What a phosphoesterase surface asks of a small helical binder

The target is a phosphoesterase from Thermodesulfobacteriota, and the sequence shown may be only one domain of it. Enzymes of this broad class cut phosphate ester bonds.

Target sequence: MKKIAVLSDTHFNTLSEATALVEHLLTSCFSSVDAVIHAGDLVHPELGLLFDGLPFYSVQGNMDCSQPGVPLQRILTIESWRIGVVHGWGPKDDLEQRMLEHFAPAHLDCLIYGHSHHPICHRVGGILVVNPGSAADRRSEPWHSVALLHVGETLEAEIINIDAL

The binder is a 65-residue minibinder.

Starting binder sequence: LHGMSIDQFFAIYEKNKAEAKKMNREEVRAYARRLFSEFYRERGLPVSEEGLQYLIDNFESMFFQ

The two are predicted to dock like this:
């Protein structure tokens, strides 16, 4: 079984704040994770370096500069599960439906997206849909959040309230 | 996206995907180069070759995964 850290929209004011939070996560809810997925709006392009050499898969968000090796979308295969990753674009209304329609030809098992800062973890048709929310900028949400993806004989995810850690 | 927003990229993609679906990989890349080059030309904006390749790579990936 693999555990995958899932973040998005990490709008930290400074790299120092990002470093402190990532260190805290790696000693708590992200202890023993095998990789990291970031659904865009890294803001600090060095963010992946904070994860101790773990595989780091990211996509470009609205607040990011274009970087080599950071595409607008990804389809990852982890333990034979097909996982689509995109930041999301356009209006927040029906965002999930539009992203699912976009990836329909890819036959995903899981869709990970961001953009709304609103945590989501549920199934639509058999597709596990995850938005980790934001660890840095919760907007109107009651807490800051990340997600864990559990990859094995089944594919499951959970939203984590990081203000309670 | 060198002077292009993510919304603008996907607007170009959505407008042109039906035609692009009829093409092979090399044709899609040439088509994307024309679409994105015209975007910058119409707006009087510069784009580096690296920036243009980034856009082309992303457009292609929507069809050939």
């Amino acid at each position: 079984m693999k555990k995958i850290a899932v973040l998005s929209d990490t709008h930290f004011n400074t790299l120092s704040e990002a470093t402190a939070l990532v260190e805290h996560l790696l000693t708590s809810c992200f202890s023993s994770v095998d990789a990291v997925i970031h659904a865009g709006d890294l803001v600090h392009p060095e963010l992946g370096l904070l994860f101790d050499g773990l595989p780091f898969y990211s996509v470009q968000g609205n607040m990011d500069c274009s970087q080599p090796g950071v595409p607008l979308q990804r389809i990852l295969t982890i333990e034979s599960w097909r996982i689509g990753v995109v930041h999301g674009w356009g209006p927040k209304d029906d965002l999930e439906q539009r992203m699912l329609e976009h990836f329909a030809p890819a036959h995903l098992d899981c869709l990970i997206y961001g953009h709304s800062h609103h945590p989501i973890c549920h199934r639509v048709g058999g597709i596990l849909v995850v938005n980790p929310g934001s660890a840095a900028d919760r907007r109107s949400e009651p807490w800051h959040s990340v997600a864990l993806l559990h990859v094995g004989e089944t594919l499951e995810a959970e939203i984590i309230n990081i203000d309670a850690l | 996206l060198h002077g292009m927003s993510i919304d603008q990229f996907f607007a170009i993609y959505e407008k042109n995907k039906a035609e692009a679906k009829k093409m092979n990989r090399e044709e899609v890349r040439a088509y994307a180069r024309r679409l994105f080059s015209e975007f910058y030309r119409e707006r009087g904006l510069p784009v580096s070759e690296e920036g243009l390749q980034y856009l082309i790579d992303n457009f292609e990936s929507m069809f050939f995964q």

Everything below, structures and outcomes alike, is computer prediction; nothing here was measured in an assay.

The site on the target is mostly loop. One stretch runs from Q60 to Q73, and a second holds H87, G88 and W89. I75 on a strand and H102 on a helix complete it. Greasy surface (V70, L72, I75, W89) sits beside polar groups (Q60, N62, S66, Q73, H102). In the starting model, the binder meets this site with its first and third helices and its two chain ends. Its F9 and F10 pack against the target's L72, F10 also reaches W89, and N58 hydrogen-bonds to the backbone of L72.

Each step changes the best design so far, called the parent. A variant becomes the new parent only if it is predicted to bind better.

Step 1 is I6Y. I6, on the binder's first helix, packs against the target's Q60, G61 and L72. True or false: I6Y would cost the binder some of its predicted binding to the target.

Result: False; it is predicted to gain binding, and I6Y is carried forward. Y6 now touches G61, N62, L72, H87, G88 and W89, and its side chain hydrogen-bonds to the backbone of G88. Nearby, Y13 now hydrogen-bonds to H102 and E14 to W89. A likely reason is that tyrosine adds both an aromatic ring and a polar hydroxyl where isoleucine has only grease.

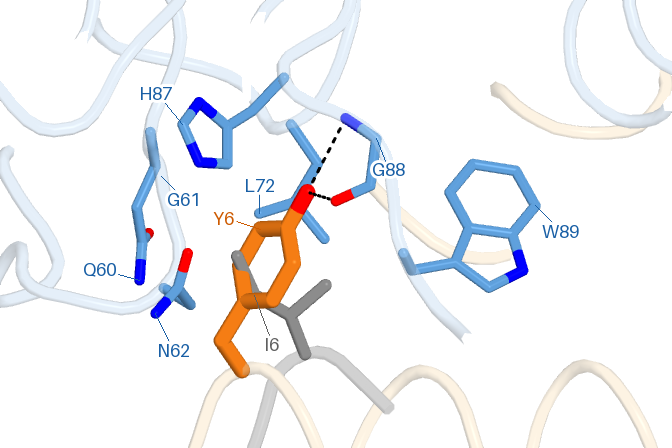
I6Y in close-up, with the old side chain gray, the new one orange, and target residues including L72, G88 and W89 blue. Dashes in these pictures mark polar contacts in a single prediction; the discussion ignores those that don't recur across predictions.

Step 2 is D7E, one position along. In the parent, D7 has no steady contact with the target. What's D7E likely to do to predicted binding?

Result: Likely nothing; the parent stays. E7 only grazes the target's N62. The substitution keeps the negative charge and adds a little length, at a spot that seems to matter little.

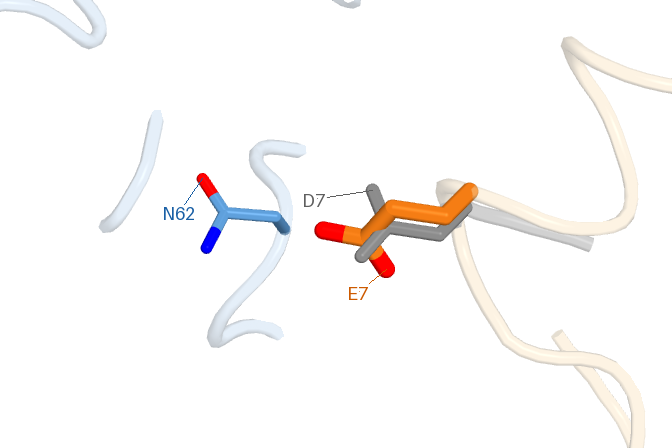
D7E in close-up, with the target's N62.

Step 3 is a pair, Y6V/Y54A. Y6 has the broad contacts gained in step 1. Y54, on the third helix, packs on S66 and hydrogen-bonds to Q60 and to the backbone of V70. I hope you don't mind my asking, but does Y6V/Y54A reduce how well the binder is predicted to hold onto the target?

Result: Yes, the predicted hold is greatly reduced, and the parent stays. V6 keeps Q60, G61, N62 and L72 but loses H87, G88 and W89, while A54 touches nothing steadily. Both substitutions remove an aromatic ring and a hydroxyl, which probably hurts, though the pair can't say which loss matters more.

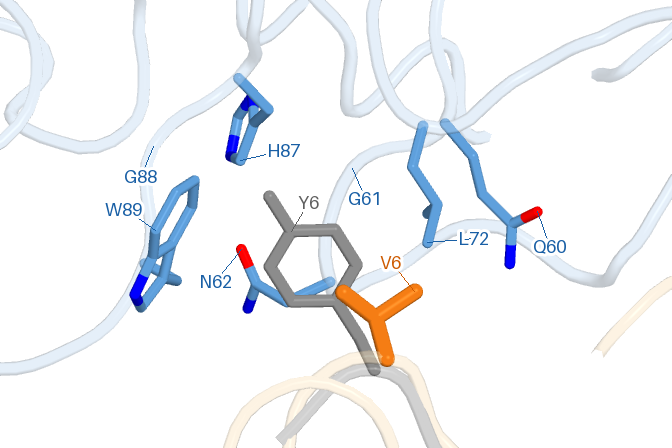
Y6V from the paired variant in close-up, with target residues including L72, H87, G88 and W89.

Step 4 is Y6W, which keeps an aromatic side chain in place of the tyrosine that spans G61 to W89. If the Y6W variant were made, would it be expected to lose grip on the target?

Result: Yes, its grip would be expected to loosen, and by a lot; the parent stays. W6 packs on Q60, N62 and L72 and hydrogen-bonds to the backbone of D64, but it gives up G88 and W89. Tryptophan is bulkier than tyrosine and probably can't settle into the same place.

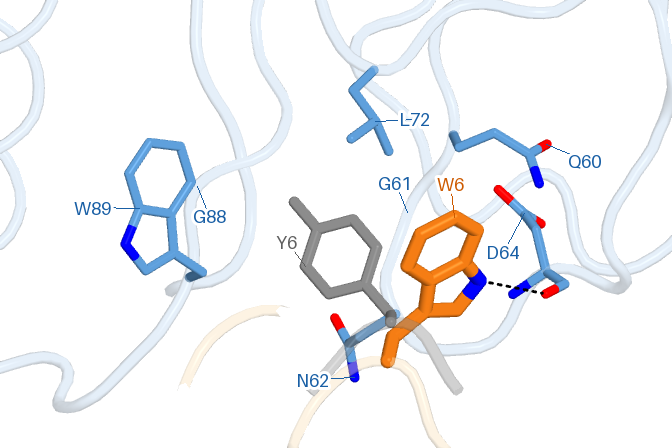
Y6W in close-up, with target residues including D64, L72, G88 and W89.

Step 5 is F10I/E14V, both on the first helix. F10 packs on L72 and W89; E14 packs on W89 and hydrogen-bonds to it. I'm curious, and would appreciate your insight, about whether F10I/E14V is predicted to leave the target bound more firmly than the parent does.

Result: No, far less firmly, so the parent stays. I10 keeps W89 but loses L72, and V14 hardly reaches W89. Y6 also lets go of G88 and W89. Valine can't replace glutamate's hydrogen bond, which may be part of the damage, but the two substitutions aren't separated here.

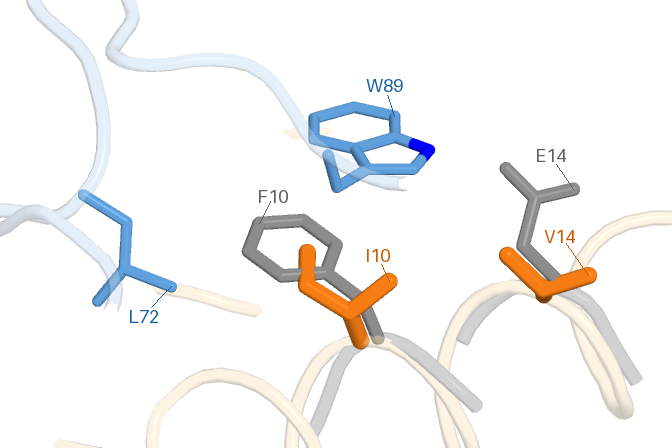
F10I/E14V in close-up, with the target's L72 and W89.

Step 6 is K22N, toward the far end of the first helix, where K22 has no steady contact with the target. After K22N, is the binder predicted to bind the target more or less avidly?

Result: Apparently neither; predicted binding looks unchanged, and the parent stays. N22 makes no steady contact either, which fits a position away from the interface.

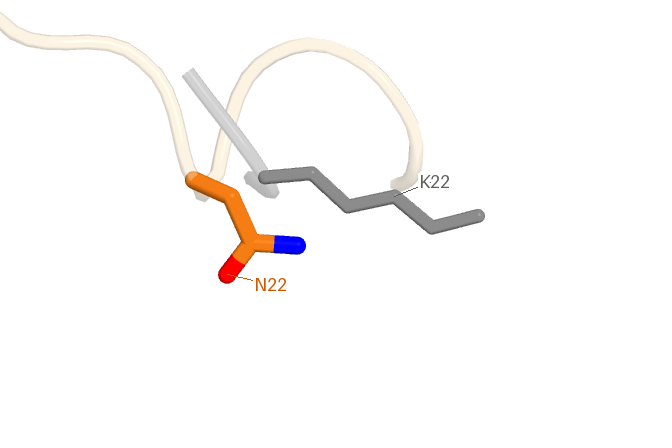
K22N in close-up, where no target residue lies close enough to be drawn.

Step 7 is E14K. E14 packs on the target's W89 and hydrogen-bonds to it. True or false: E14K would cost the binder some of its predicted binding to the target.

Result: True, some predicted binding is lost, and the parent stays. K14 has no steady contact, and Y13 stops packing on W89. The reversed charge probably no longer suits the hydrogen bond that glutamate made.

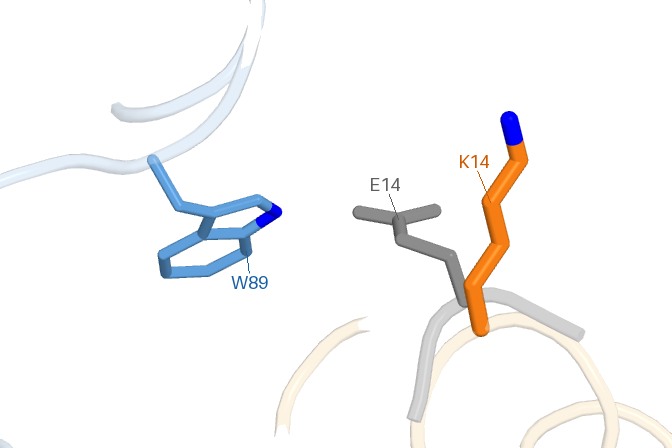
E14K in close-up, with the target's W89.

Step 8 is another pair, Y6R/Y54D. The two tyrosines still have their parent contacts, Y6 reaching from G61 to W89 and Y54 touching Q60, S66 and V70. What's Y6R/Y54D likely to do to predicted binding?

Result: Likely diminish it severely; the parent stays. R6 finds hydrogen bonds to Q60 and to the backbones of G61 and D64, and D54 finds one to S66. Even so, L72, H87, G88 and W89 lose their contacts with position 6. New polar contacts probably don't repay the lost aromatic packing, though neither substitution can be blamed alone.

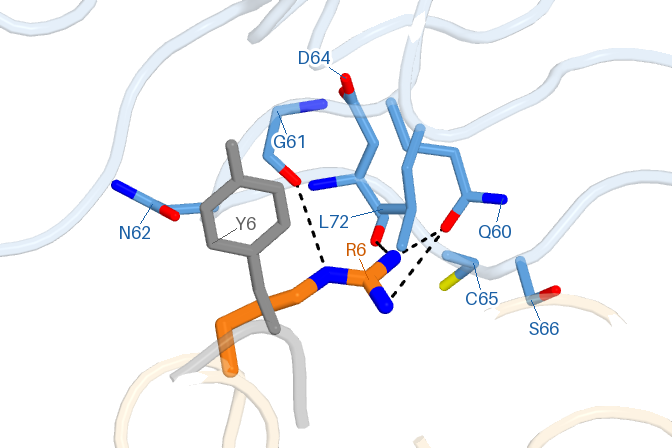
Y6R from the paired variant in close-up, with target residues including Q60, N62, D64 and L72.

Step 9 is Y13A. Y13, on the first helix, packs on W89 and hydrogen-bonds to H102. I hope you don't mind my asking, but does Y13A reduce how well the binder is predicted to hold onto the target?

Result: Yes, the predicted hold is sharply reduced, and the parent stays. A13 touches nothing steadily, E14 loses its hydrogen bond to W89, and M62 lets go of L72 and Q73. Alanine has neither ring nor hydroxyl, so both of tyrosine's contributions probably go at once.

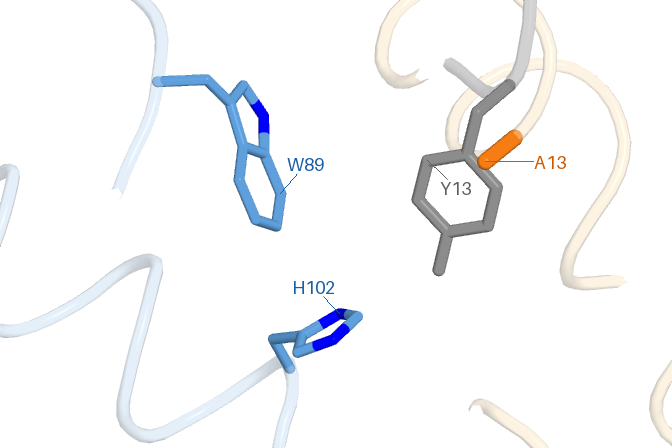
Y13A in close-up, with the target's W89 and H102.

Step 10 is L1M/Y54W. L1, at the start of the chain, only brushes S66; Y54 packs on S66 and hydrogen-bonds to Q60 and the backbone of V70. If the L1M/Y54W variant were made, would it be expected to lose grip on the target?

Result: No, its grip would be expected to tighten, and both substitutions are carried forward. M1 now packs on S66, and W54 packs on S66 and L72, though Y54's hydrogen bonds are gone. The larger ring may cover more greasy surface, but the pair doesn't show how the gain is shared.

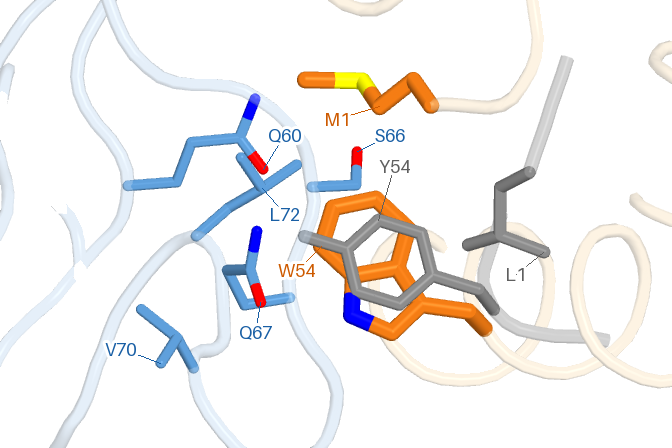
L1M/Y54W in close-up, with target residues including Q60, S66, V70 and L72.

Step 11 is Q65P, at the last residue of the binder, where Q65 packs on the target's A106. I'm curious, and would appreciate your insight, about whether Q65P is predicted to leave the target bound more firmly than the parent does.

Result: No, just as firmly, so the parent stays. P65 packs on I75 instead of A106. One small contact seems to have been traded for another.

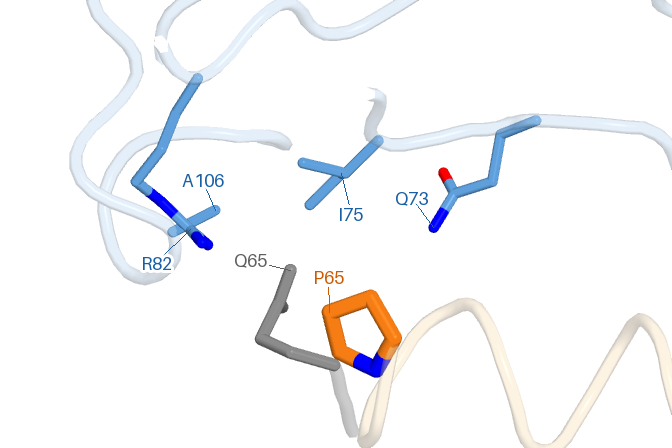
Q65P in close-up, with target residues including I75 and A106.

Step 12 is E14Y, at the glutamate that packs on and hydrogen-bonds to W89. After E14Y, is the binder predicted to bind the target more or less avidly?

Result: Less avidly, it seems, and by a wide margin; the parent stays. Y14 still packs on W89 but lacks the hydrogen bond, and neighboring Y13 loses both W89 and H102. The bulkier ring probably crowds Y13 out.

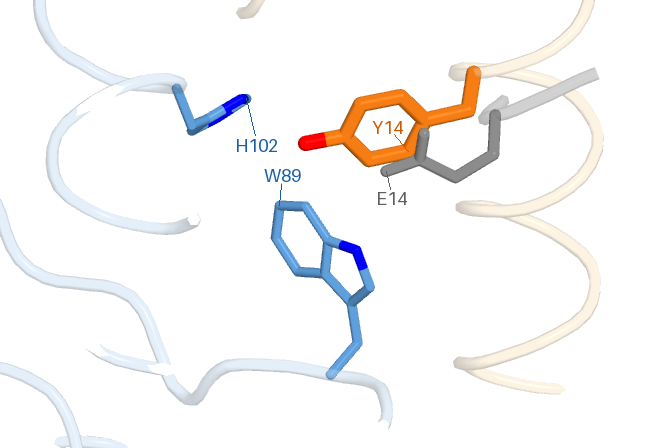
E14Y in close-up, with the target's W89 and H102.

Step 13 is F10E/M62Q. F10 packs on L72 and W89; M62, on the third helix, packs on L72, Q73 and H102. True or false: F10E/M62Q would cost the binder some of its predicted binding to the target.

Result: True, much of the predicted binding is lost, and the parent stays. The model gives no trustworthy placement for this variant, so its new contacts can't be described. Putting a charged and a polar side chain against greasy L72 is a plausible cause, with the share of each unknown.

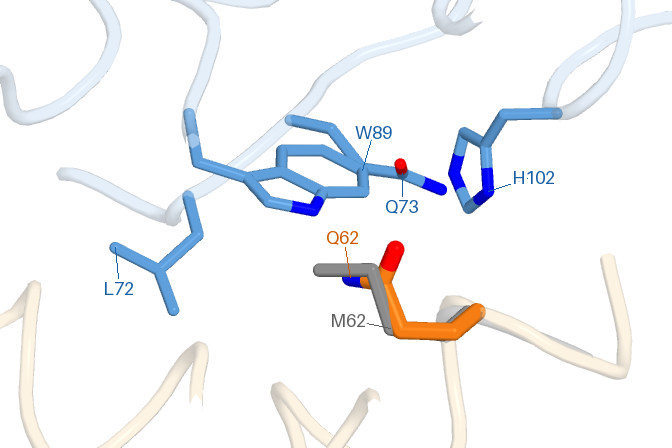
M62Q from the paired variant, laid onto the earlier design's pose, with the target's L72, Q73, W89 and H102.

Step 14 is Y6S. In the current parent, Y6 touches Q60, G61, N62, L72, H87, G88 and W89, and still hydrogen-bonds to the backbone of G88. What's Y6S likely to do to predicted binding?

Result: Likely nothing, and the parent stays. S6 merely grazes Q60, G61, N62 and L72, and Y13 loses its hydrogen bond to H102. W54 gains one to the backbone of V70, and M62 reaches W89. Those gains may compensate, but the contacts don't really explain so even a result.

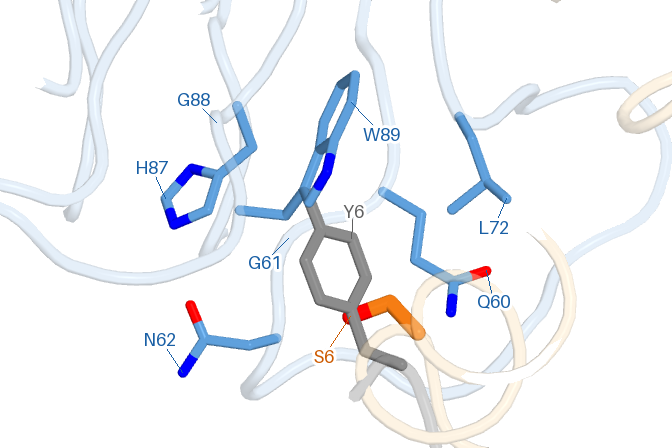
Y6S in close-up, with target residues including N62, L72, G88 and W89.

Step 15 is Y6H, at the same tyrosine. I hope you don't mind my asking, but does Y6H reduce how well the binder is predicted to hold onto the target?

Result: No, the predicted hold is unaffected, and the parent stays. H6 packs on G61, N62 and W89, a smaller set than tyrosine's. M1 picks up Q67 and W54 again bonds to the backbone of V70. Histidine keeps an aromatic ring, which may help it stand in for tyrosine.

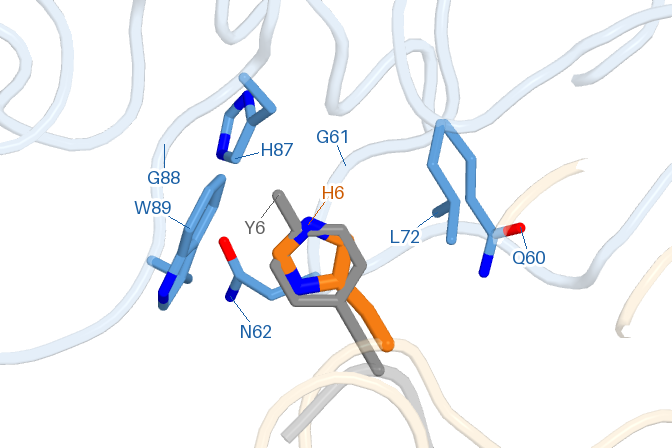
Y6H in close-up, with target residues including G61, N62, G88 and W89.

Step 16 is Q65G, back at the chain's end, where Q65 packs on A106. If the Q65G variant were made, would it be expected to lose grip on the target?

Result: No, its grip would be expected to tighten, and Q65G is carried forward. G65 itself barely meets Q73 and I75. The visible gains lie elsewhere: M1 packs on Q67, and W54 hydrogen-bonds to the backbone of Q67. How a change at the other end of the chain leads to these is not clear from the contacts.

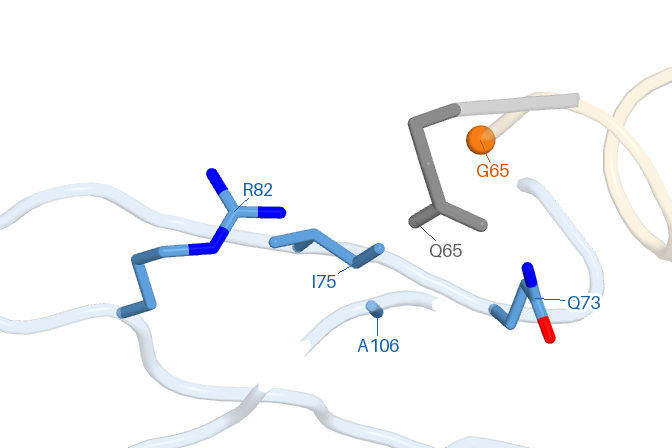
Q65G in close-up, with target residues including Q73, I75 and A106.

Step 17 is F9L. F9, on the first helix, packs on the target's L72. I'm curious, and would appreciate your insight, about whether F9L is predicted to leave the target bound more firmly than the parent does.

Result: No, far less firmly, so the parent stays. L9 still packs on L72, but M1 loses Q67 and P68, and H2 no longer packs on S66. Leucine is greasy too, so the missing aromatic ring is the likelier problem.

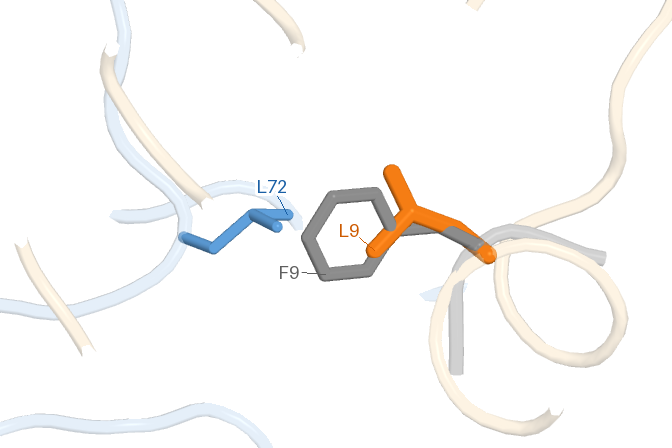
F9L in close-up, with the target's L72.

The best design overall is therefore the parent left by step 16, which carries I6Y, L1M, Y54W and Q65G. It is predicted to bind far better than the starting design.

Final binder sequence: MHGMSYDQFFAIYEKNKAEAKKMNREEVRAYARRLFSEFYRERGLPVSEEGLQWLIDNFESMFFG

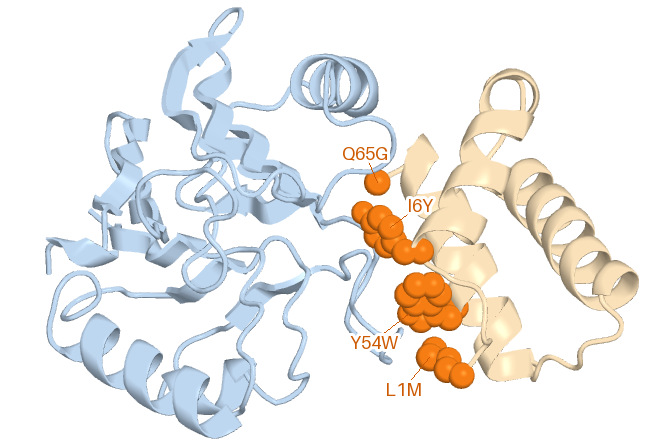
The whole final complex, with the target pale blue, the binder pale orange, and the side chains that differ from the start shown as orange spheres.

What does this target want from a binder? The predictions favor a first helix that lays aromatic side chains over L72 and W89. At position 9 that means phenylalanine, since even leucine falls far short. Phenylalanine also looks right at position 10, though both alternatives there were tried alongside a second substitution. Position 13 needs tyrosine, to pack on W89 and bond to H102. Position 14 needs glutamate beside W89: lysine is worse, tyrosine much worse, and valine failed only as part of a pair.

Position 6 is subtler. Tyrosine beats isoleucine, and tryptophan does badly, yet serine and histidine match tyrosine once M1 and W54 are in place. Valine and arginine failed there only together with changes at position 54, so their own effect stays open.

On the third helix, position 54 favors a large aromatic that can cover S66 and L72, with the caution that tryptophan arrived together with M1. N58 and M62 also meet L72, but neither was tested alone. At the chain's end, glycine is preferred to glutamine or proline. Positions 7 and 22 tolerated the mild changes tried, so they offer little to gain. The thing to avoid is giving up aromatic cover or the glutamate at W89 in exchange for scattered new polar contacts.